Client: The target is a bacterial protein with a rubrerythrin diiron-binding domain. The site is a mostly helical surface that mixes acidic and hydrophobic side chains.

The target sequence is: MENKNDDVLELMRSYELLLKDLYALFALKISEEKEFWLKLSEEENKHAYWLEVLGANMQKQNISLNGDDRFNLPLMKSSISHIQESLEDFKKVEISLFDALTFASDMENSMIEKKFFEVFYGINDDFDRVMKLLKEETIAHSQRIEEKLKKCSTC

The starting binder is this nanobody: EVQLVESGGGVVQPGGSLRLSCAASGFILRLYEMYWYRQAAGIERELIARINGLGNIEYVDSVKGRFTISRDNSENTMYLQMNSLRAEDTGLYYCAKANGYDRSPEGNGIWGQGTLVTVSS

A model of the two together, with the target as the first chain:
Amino acid sequence: MENKNDDVLELMRSYELLLKDLYALFALKISEEKEFWLKLSEEENKHAYWLEVLGANMQKQNISLNGDDRFNLPLMKSSISHIQESLEDFKKVEISLFDALTFASDMENSMIEKKFFEVFYGINDDFDRVMKLLKEETIAHSQRIEEKLKKCSTC
Amino acid sequence: EVQLVESGGGVVQPGGSLRLSCAASGFILRLYEMYWYRQAAGIERELIARINGLGNIEYVDSVKGRFTISRDNSENTMYLQMNSLRAEDTGLYYCAKANGYDRSPEGNGIWGQGTLVTVSS
Repeated sequence: MENKNDDVLELMRSYELLLKDLYALFALKISEEKEFWLKLSEEENKHAYWLEVLGANMQKQNISLNGDDRFNLPLMKSSISHIQESLEDFKKVEISLFDALTFASDMENSMIEKKFFEVFYGINDDFDRVMKLLKEETIAHSQRIEEKLKKCSTC
Repeated sequence: EVQLVESGGGVVQPGGSLRLSCAASGFILRLYEMYWYRQAAGIERELIARINGLGNIEYVDSVKGRFTISRDNSENTMYLQMNSLRAEDTGLYYCAKANGYDRSPEGNGIWGQGTLVTVSS
């Protein structure tokens, strides 16, 4: 509890919840593609749930990733802070579909490039399974967003 | 209304340095992909650097290692620090924002008026 800021799984969960909120905001403000954004938001909420369950199970097993140099805590914290600030700013402005898709594409690709879900291996079977699923879902999100962006002729 | 205003251009010797500013109004600069372009006399504008909404930066090879993009979010301003300037860096420097279906300000982007950089002995 006292080192929650440095808890790897809690940071990942916080990141997913911020993506959930961002996509929900886009759904609210961009009526043309409401169902597209809502589905992404629901999927991020599911990802946060997977991390919550995984974290609880690892706590029961006394497994901690705190202090593991493989996970770049400063990079994750910086990414979380950036999404938080962006979310607050997006509340204040009109958002075009083009700009929302561009921001979302960059966000999902950044997670892939930074290898958020790939830095740990061999922790246990459940951990490895959740990380693999998160990676696969992030790639799928990037592909869906990029396809929408390529077809957005009126954005 | 959305506007971009460049400043900081001037005359400088080869090897010298300049810092260009791109002040944005009417939108929050840090949320969007922003670009620096330059145009030498008689040539089409060319992309030299870009920074996306996450702060990830790309430079063309001719300026990599010499030019640095940065932002000051409290001032809603983007900067281009230009070091080790060469005669071929002479030109009109623009900042831009894309406004359309592709990730390019060309065609339908929002542009500043430009700021002139002259590198001469």

How do they meet?

Consultant: Every structure and binding outcome here comes from prediction, with nothing measured. Numbering is sequential along each chain and follows no antibody scheme.

In the binder's CDR1, Arg30 forms salt bridges with target Glu85 and Asp89, while Leu31 rests on target Ser86, Asp89 and Phe90. In CDR2, the Gly53 backbone hydrogen-bonds to target His82. CDR3 reaches target Phe98, Asp99 and Asp106. This design is our first parent sequence, the one each mutant is made from and compared with until a better one replaces it.

Client: What happens in the binder with threonine in place of Ile28, phenylalanine in place of both Asn52 and Tyr101, and arginine in place of Asp102?

Consultant: Predicted affinity is lower. In the parent sequence, Ile28 lies against target Asp89 and Val93, Asn52 against target Asp106, and Tyr101 against target Cys152 and Ser153, while Asp102 grazes target Phe98. The mutant has no reliable placement, and no single substitution can be blamed.

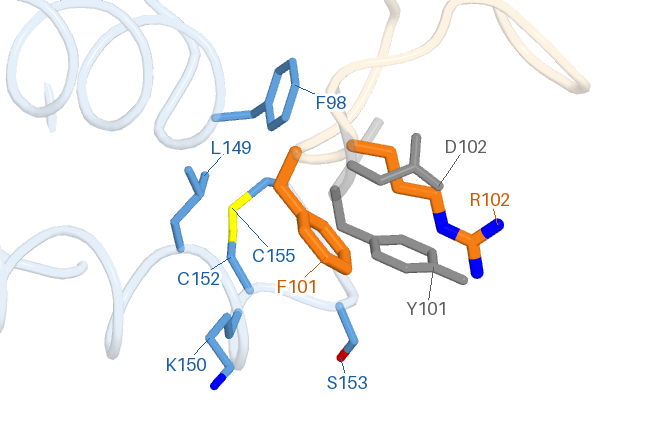
Phenylalanine in place of Tyr101 and arginine in place of Asp102 are overlaid on the parent pose near target Phe98, Cys152 and Ser153, with old side chains gray, new ones orange and target residues blue. Throughout, dashed lines are the polar contacts of just the one model drawn; a bond that most other predictions lack is treated as absent in the text.

Client: And arginine in place of Ile28, alone?

Consultant: The modelled interaction gets weaker. A positive charge near target Asp89 looks attractive, but it replaces a hydrophobic side chain touching target Val93. The mutant's pose is too uncertain to show what arginine does.

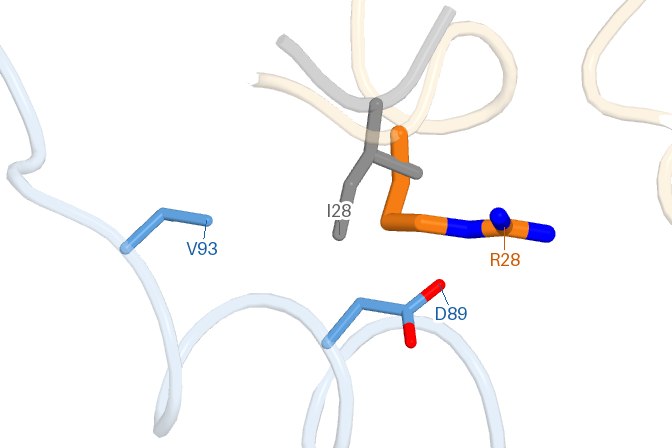
Arginine in place of Ile28 is shown with target Asp89 and Val93.

Client: What about just threonine in place of Ile28 and phenylalanine in place of Asn52?

Consultant: That pair lowers predicted affinity and leaves no dependable pose. Threonine offers target Val93 less hydrophobic surface, and phenylalanine brings a nonpolar ring toward target Asp106, but their effects cannot be separated.

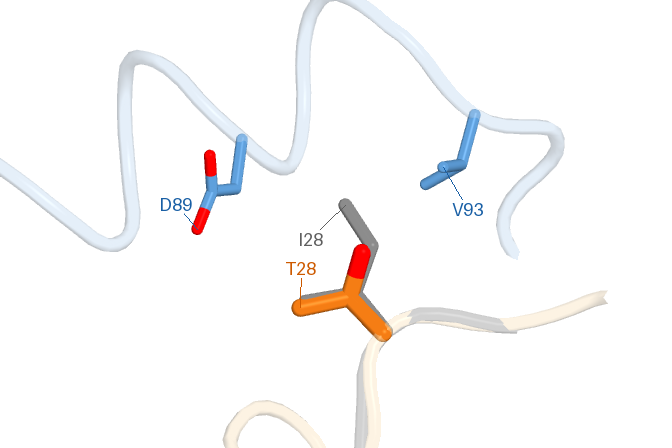
Threonine in place of Ile28 is overlaid on the parent pose beside target Asp89 and Val93.

Client: How does isoleucine in place of Gly100 fare?

Consultant: It weakens the modelled interaction. This CDR3 glycine only brushes target Phe98 and Cys155. The new contacts are uncertain, but a branched side chain may lack room or restrict the loop's shape.

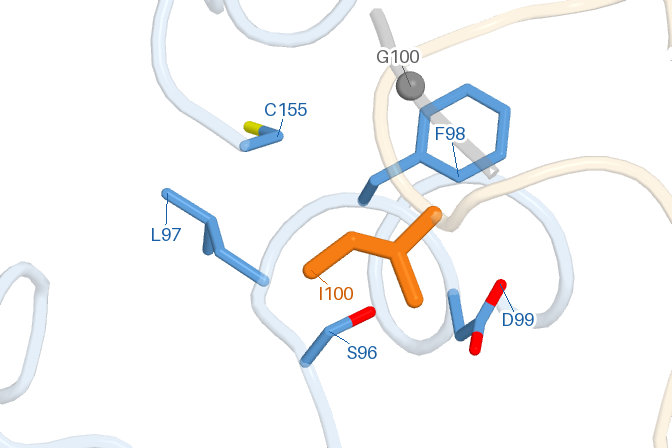
Isoleucine in place of Gly100 appears with target Ser96, Phe98, Asp99 and Cys155.

Client: And valine in place of Gly100?

Consultant: Predicted affinity is again lower, with no trustworthy pose. Valine is smaller but also branches next to the backbone, so it may meet the same difficulty near target Phe98.

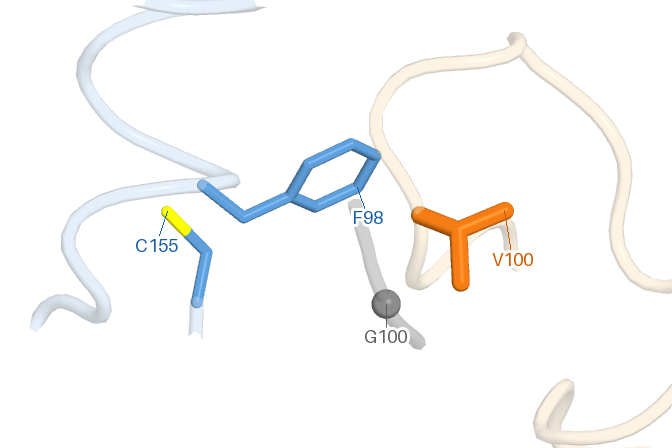
Valine in place of Gly100 is overlaid on the parent pose near target Phe98 and Cys155.

Client: What does arginine in place of Lys97 do?

Consultant: The modelled interaction weakens. Binder Lys97 forms a salt bridge with target Asp99. Arginine keeps the charge, so lysine's shape or reach may matter, though the mutant cannot be placed well enough to tell.

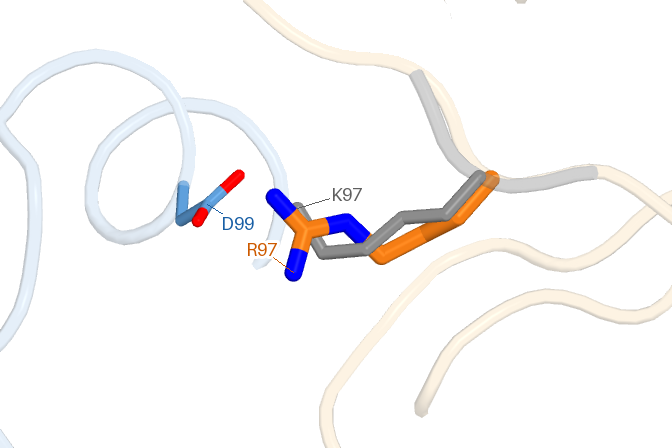
Arginine in place of Lys97 is shown with target Asp99.

Client: Suppose we have glutamine in place of Glu33 and serine in place of Ala98?

Consultant: Predicted affinity comes out lower. Glutamine removes a negative charge close to target Asp106, while serine makes the side chain touching target Phe98 polar. The second might outweigh the first, but neither is isolated and the pose is unresolved.

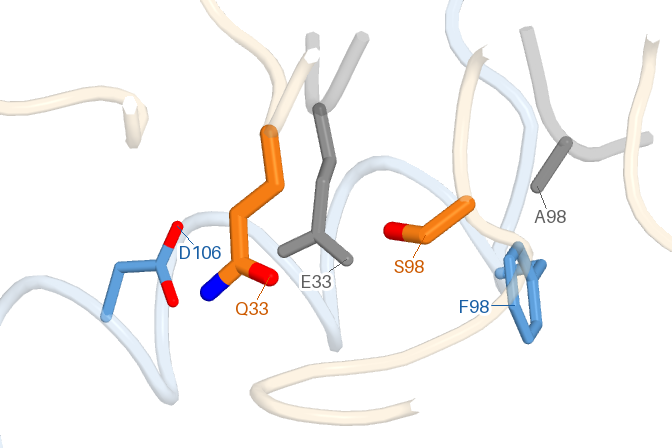
Glutamine in place of Glu33 and serine in place of Ala98 appear with target Phe98 and Asp106.

Client: What about phenylalanine in place of both Tyr32 and Leu54, with arginine in place of both Glu33 and Tyr101?

Consultant: The modelled interaction gets stronger, and this becomes the parent sequence. Binder Arg33 turns the like-charge pairing with target Asp106 into a salt bridge and touches target Thr102. Phe54 keeps leucine's contacts with target Phe103, Asp106 and Met107, and its broader ring also reaches target His82, Ile83 and Ser110.

Binder Arg101 hydrogen-bonds to the target backbone at Ser153 and Cys155, while Phe32 stays against target Asp99. Binder Arg103 leaves target Thr102 and Asp106 for a salt bridge with target Glu146. Better charge matching and fuller packing are plausible causes, but the credit belongs to the group.

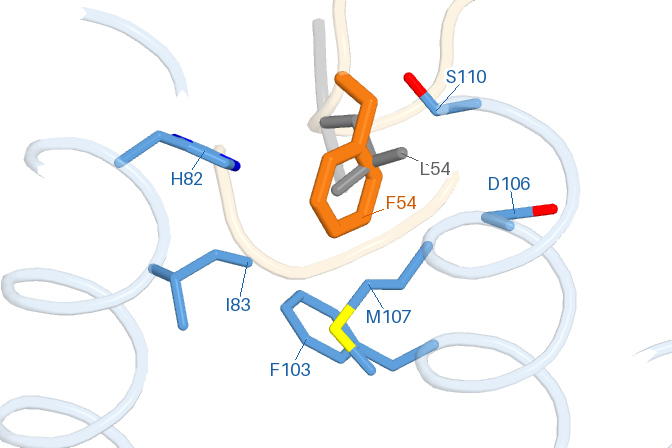
Phenylalanine in place of Leu54 is shown among target His82, Ile83, Phe103, Asp106, Met107 and Ser110.

Client: And tyrosine in place of Phe32, with alanine in place of Arg103?

Consultant: Predicted affinity is much higher, so both substitutions join the parent sequence. The restored Tyr32 lies against target Asp99, as phenylalanine does. Ala103 gives up the salt bridge to target Glu146 and most contact with target Phe98, and binder Arg101 loses its backbone hydrogen bond to target Cys155. These contacts do not explain the gain.

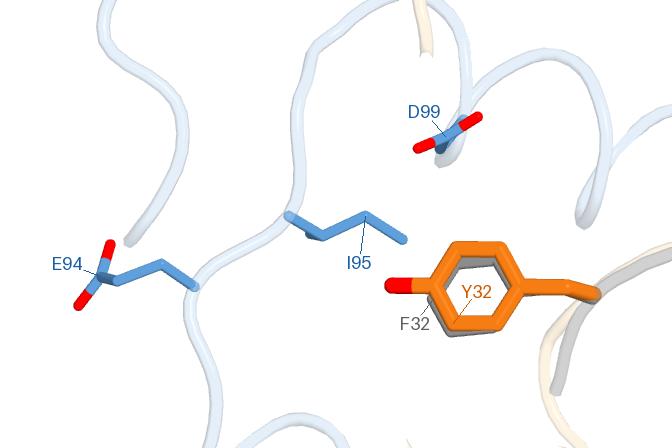
Tyrosine in place of Phe32 appears with target Glu94, Ile95 and Asp99.

Client: What does arginine in place of Ile28 do in this parent sequence?

Consultant: Here it raises predicted affinity and is carried forward. Arg28 touches target Asp89 without a salt bridge and no longer meets target Val93, while binder Arg30 gains contact with target Ser86. The acidic surroundings may suit a positive charge, but the same substitution does worse in the starting design, so its value seems to depend on the rest of the binder.

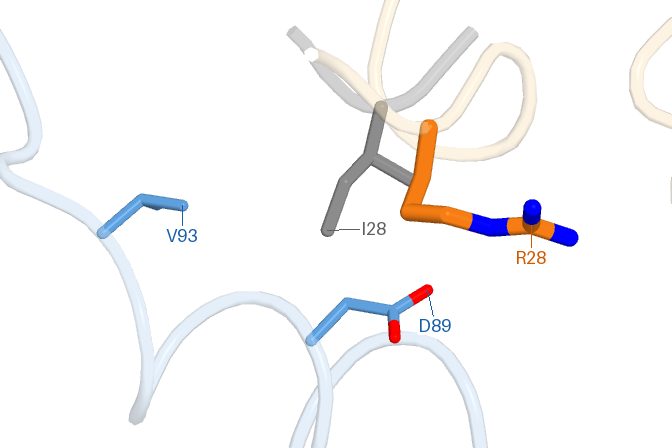
Arginine in place of Ile28 is drawn beside target Asp89 and Val93.

Client: How about histidine in place of Arg28, lysine in place of Arg30, valine in place of Leu31 and leucine in place of Asn52?

Consultant: The modelled interaction gets much weaker, and the binder sits differently. His28 moves from target Asp89 to Val93, Glu94 and Ile95. Val31 keeps target Phe90 but shifts toward target Asp99, Thr102 and Phe103. Leu52 loses target Asp106 and finds no stable partner. Lys30 preserves both salt bridges, which is evidently not enough.

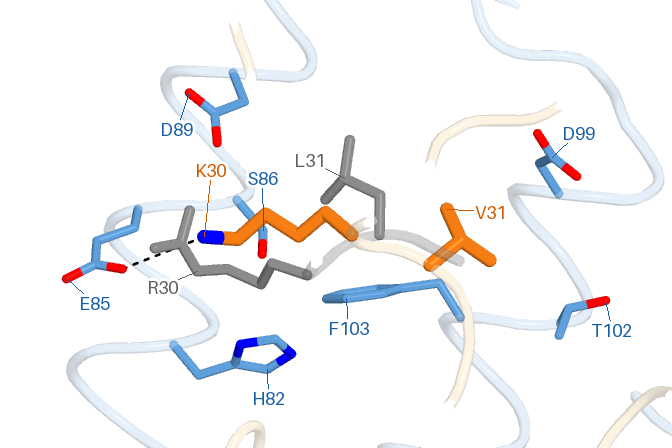
Lysine in place of Arg30 and valine in place of Leu31 appear with target Glu85, Asp89, Asp99 and Phe103.

Client: And methionine in place of Asp102?

Consultant: Predicted affinity is about the same, so the parent sequence stays. Either side chain only skims target Phe98, which may explain the tolerance. Binder Phe54 gains a backbone hydrogen bond to target Lys114 with no clear benefit.

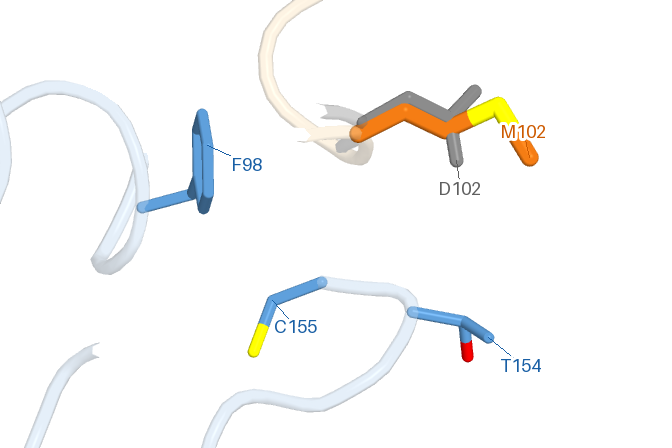
Methionine in place of Asp102 is shown with target Phe98, Thr154 and Cys155.

Client: What follows from phenylalanine in place of Arg28, histidine in place of Arg33, arginine in place of Gly53 and leucine in place of Ala103?

Consultant: Predicted affinity is far lower, and no reliable pose emerges. The mutant removes the arginines beside target Asp89 and Asp106. It also adds bulk where Gly53 bonds to target His82 and where Ala103 grazes target Phe98. Lost charge and crowding could both contribute.

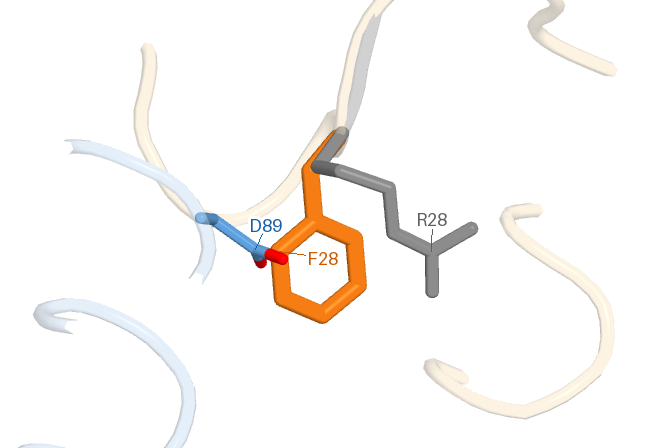
Phenylalanine in place of Arg28 is overlaid on the parent pose beside target Asp89.

Client: What about valine in place of Leu31 and histidine in place of Phe54?

Consultant: Together they make the modelled interaction much weaker. Valine has less reach than leucine toward target Ser86, Asp89 and Phe90. Histidine is smaller and more polar than the ring covering target Ile83, Phe103 and Met107. Poorer packing is only an inference, since the pose is uncertain.

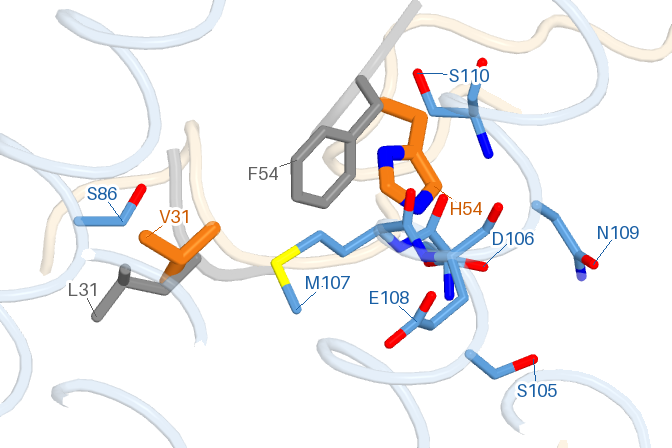
Histidine in place of Phe54 and valine in place of Leu31 are overlaid on the parent pose near target Ser86, Asp106, Met107 and Ser110.

Client: And methionine in place of Asn52, with histidine in place of Gly100?

Consultant: Much lower predicted affinity results. Met52 still touches target Asp106, and binder Gly53 gains a backbone hydrogen bond to that residue. His100, however, merely rests against target Ser96, where glycine in the current parent sequence makes a backbone hydrogen bond. That loss may matter, though methionine could share the blame.

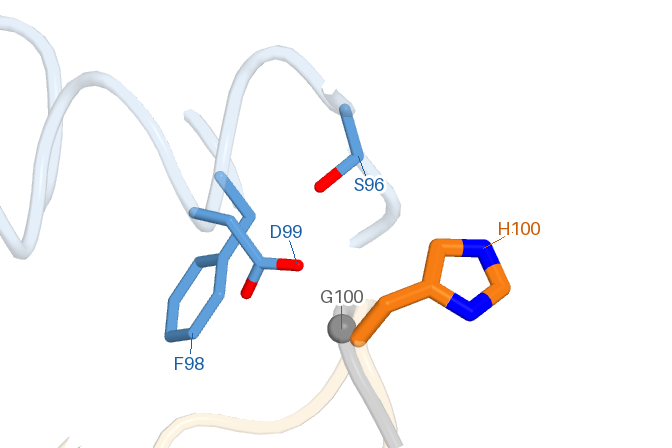
Histidine in place of Gly100 appears with target Ser96, Phe98 and Asp99.

Client: Suppose we have isoleucine in place of Leu31, lysine in place of Arg33, arginine in place of Phe54 and asparagine in place of Gly100?

Consultant: The modelled interaction becomes far weaker, with no dependable placement. Lysine keeps the charge that pairs with target Asp106, but Arg54 brings a charge to the patch around target Phe103 and Met107. The binder residues facing target Phe90 and Ser96 also change, so several causes are possible.

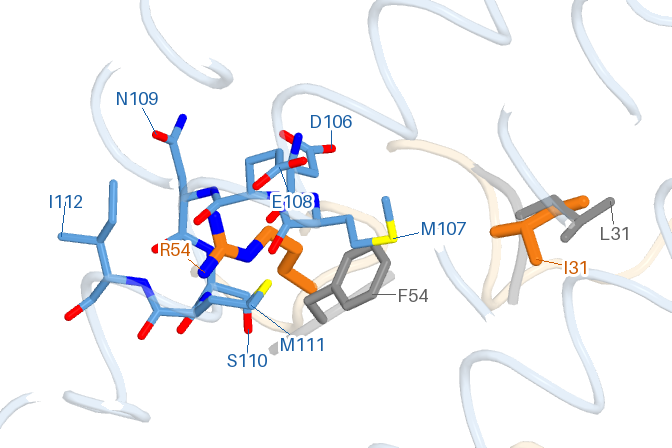
Arginine in place of Phe54 and isoleucine in place of Leu31 are overlaid on the parent pose near target Asp106, Met107 and Ser110.

Client: How does valine in place of Gly100 fare in this parent sequence?

Consultant: Predicted affinity is lower. The backbone hydrogen bond to target Ser96 disappears, and valine makes only glancing contact with target Phe98. Every mutant replacing this glycine does worse, which suggests the loop needs its small size or backbone freedom.

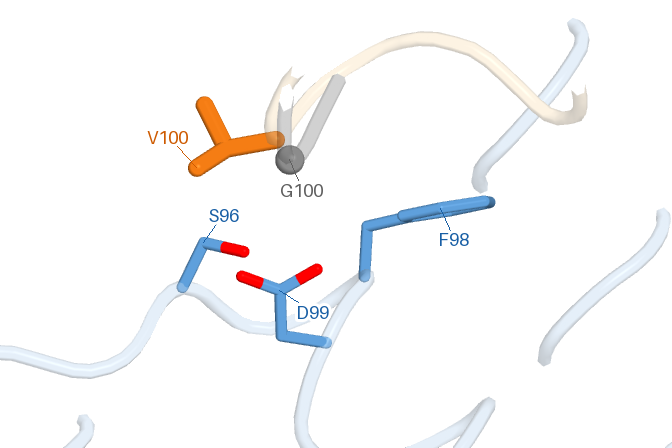
Valine in place of Gly100 is shown with target Ser96, Phe98 and Asp99.

Client: And phenylalanine in place of both Arg33 and Asn52, glycine in place of Phe54 and arginine in place of Ala103?

Consultant: The modelled interaction gets much weaker. Both new rings touch target Asp106, but the salt bridge to it is gone. Gly54 trades all of phenylalanine's packing for a backbone hydrogen bond to target Lys114, and binder Gly100 loses its bond to target Ser96. New salt bridges, from Arg103 to target Glu146 and from Arg28 to target Asp89, apparently cannot compensate.

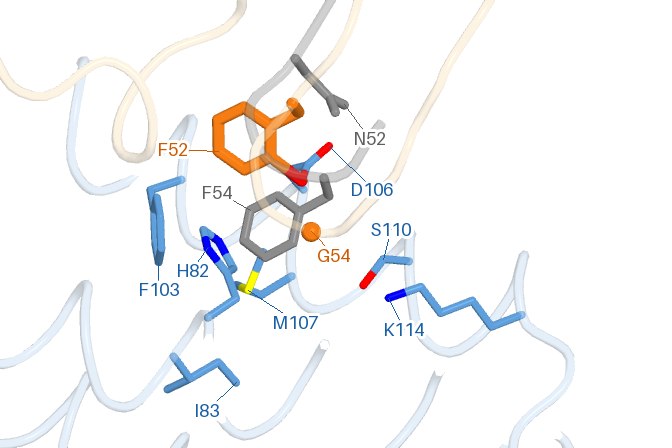
Glycine in place of Phe54 and phenylalanine in place of Asn52 appear with target Phe103, Asp106, Met107 and Lys114.

Client: Which design is best overall?

Consultant: It is the current parent sequence, with arginine in place of Ile28, Glu33 and Tyr101, phenylalanine in place of Leu54, and alanine in place of Arg103. Its predicted affinity is far higher than the starting design's, and its interface is modelled with confidence.

Its sequence is: EVQLVESGGGVVQPGGSLRLSCAASGFRLRLYRMYWYRQAAGIERELIARINGFGNIEYVDSVKGRFTISRDNSENTMYLQMNSLRAEDTGLYYCAKANGRDASPEGNGIWGQGTLVTVSS

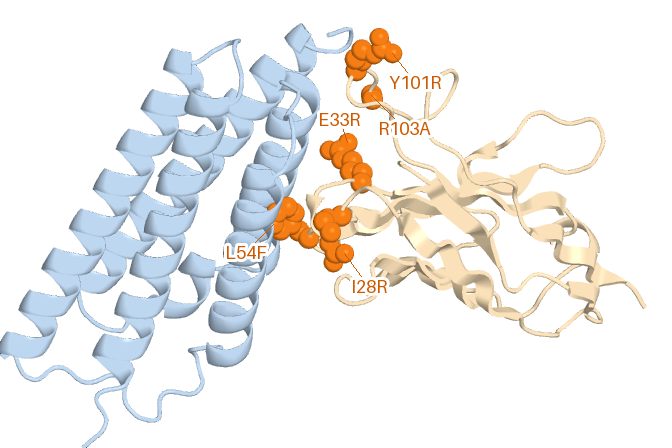
The whole final complex shows the target in pale blue and the binder in pale orange, with side chains that differ from the start as orange spheres.

Client: What does this target want from a binder?

Consultant: The predictions favor positive side chains facing its acidic residues: binder Arg30 at target Glu85 and Asp89, Arg33 at target Asp106 and, in the improved background, Arg28 beside target Asp89. They also favor hydrophobic packing, with binder Leu31 on target Phe90 and Phe54 across target Ile83, Phe103 and Met107. Binder Tyr32, against target Asp99, does well together with a small Ala103, and Gly53 and Gly100 supply backbone hydrogen bonds to target His82 and Ser96.

The predictions argue against branched side chains at binder position 100 and, in the starting design, arginine in place of Lys97. Mutants with a small or polar residue at binder position 54, or a large hydrophobic one at 52, also fare poorly. Those last lessons are less certain, as are the preferences at binder positions 30 to 33, 53 and 103, because they rest on substitutions made in groups.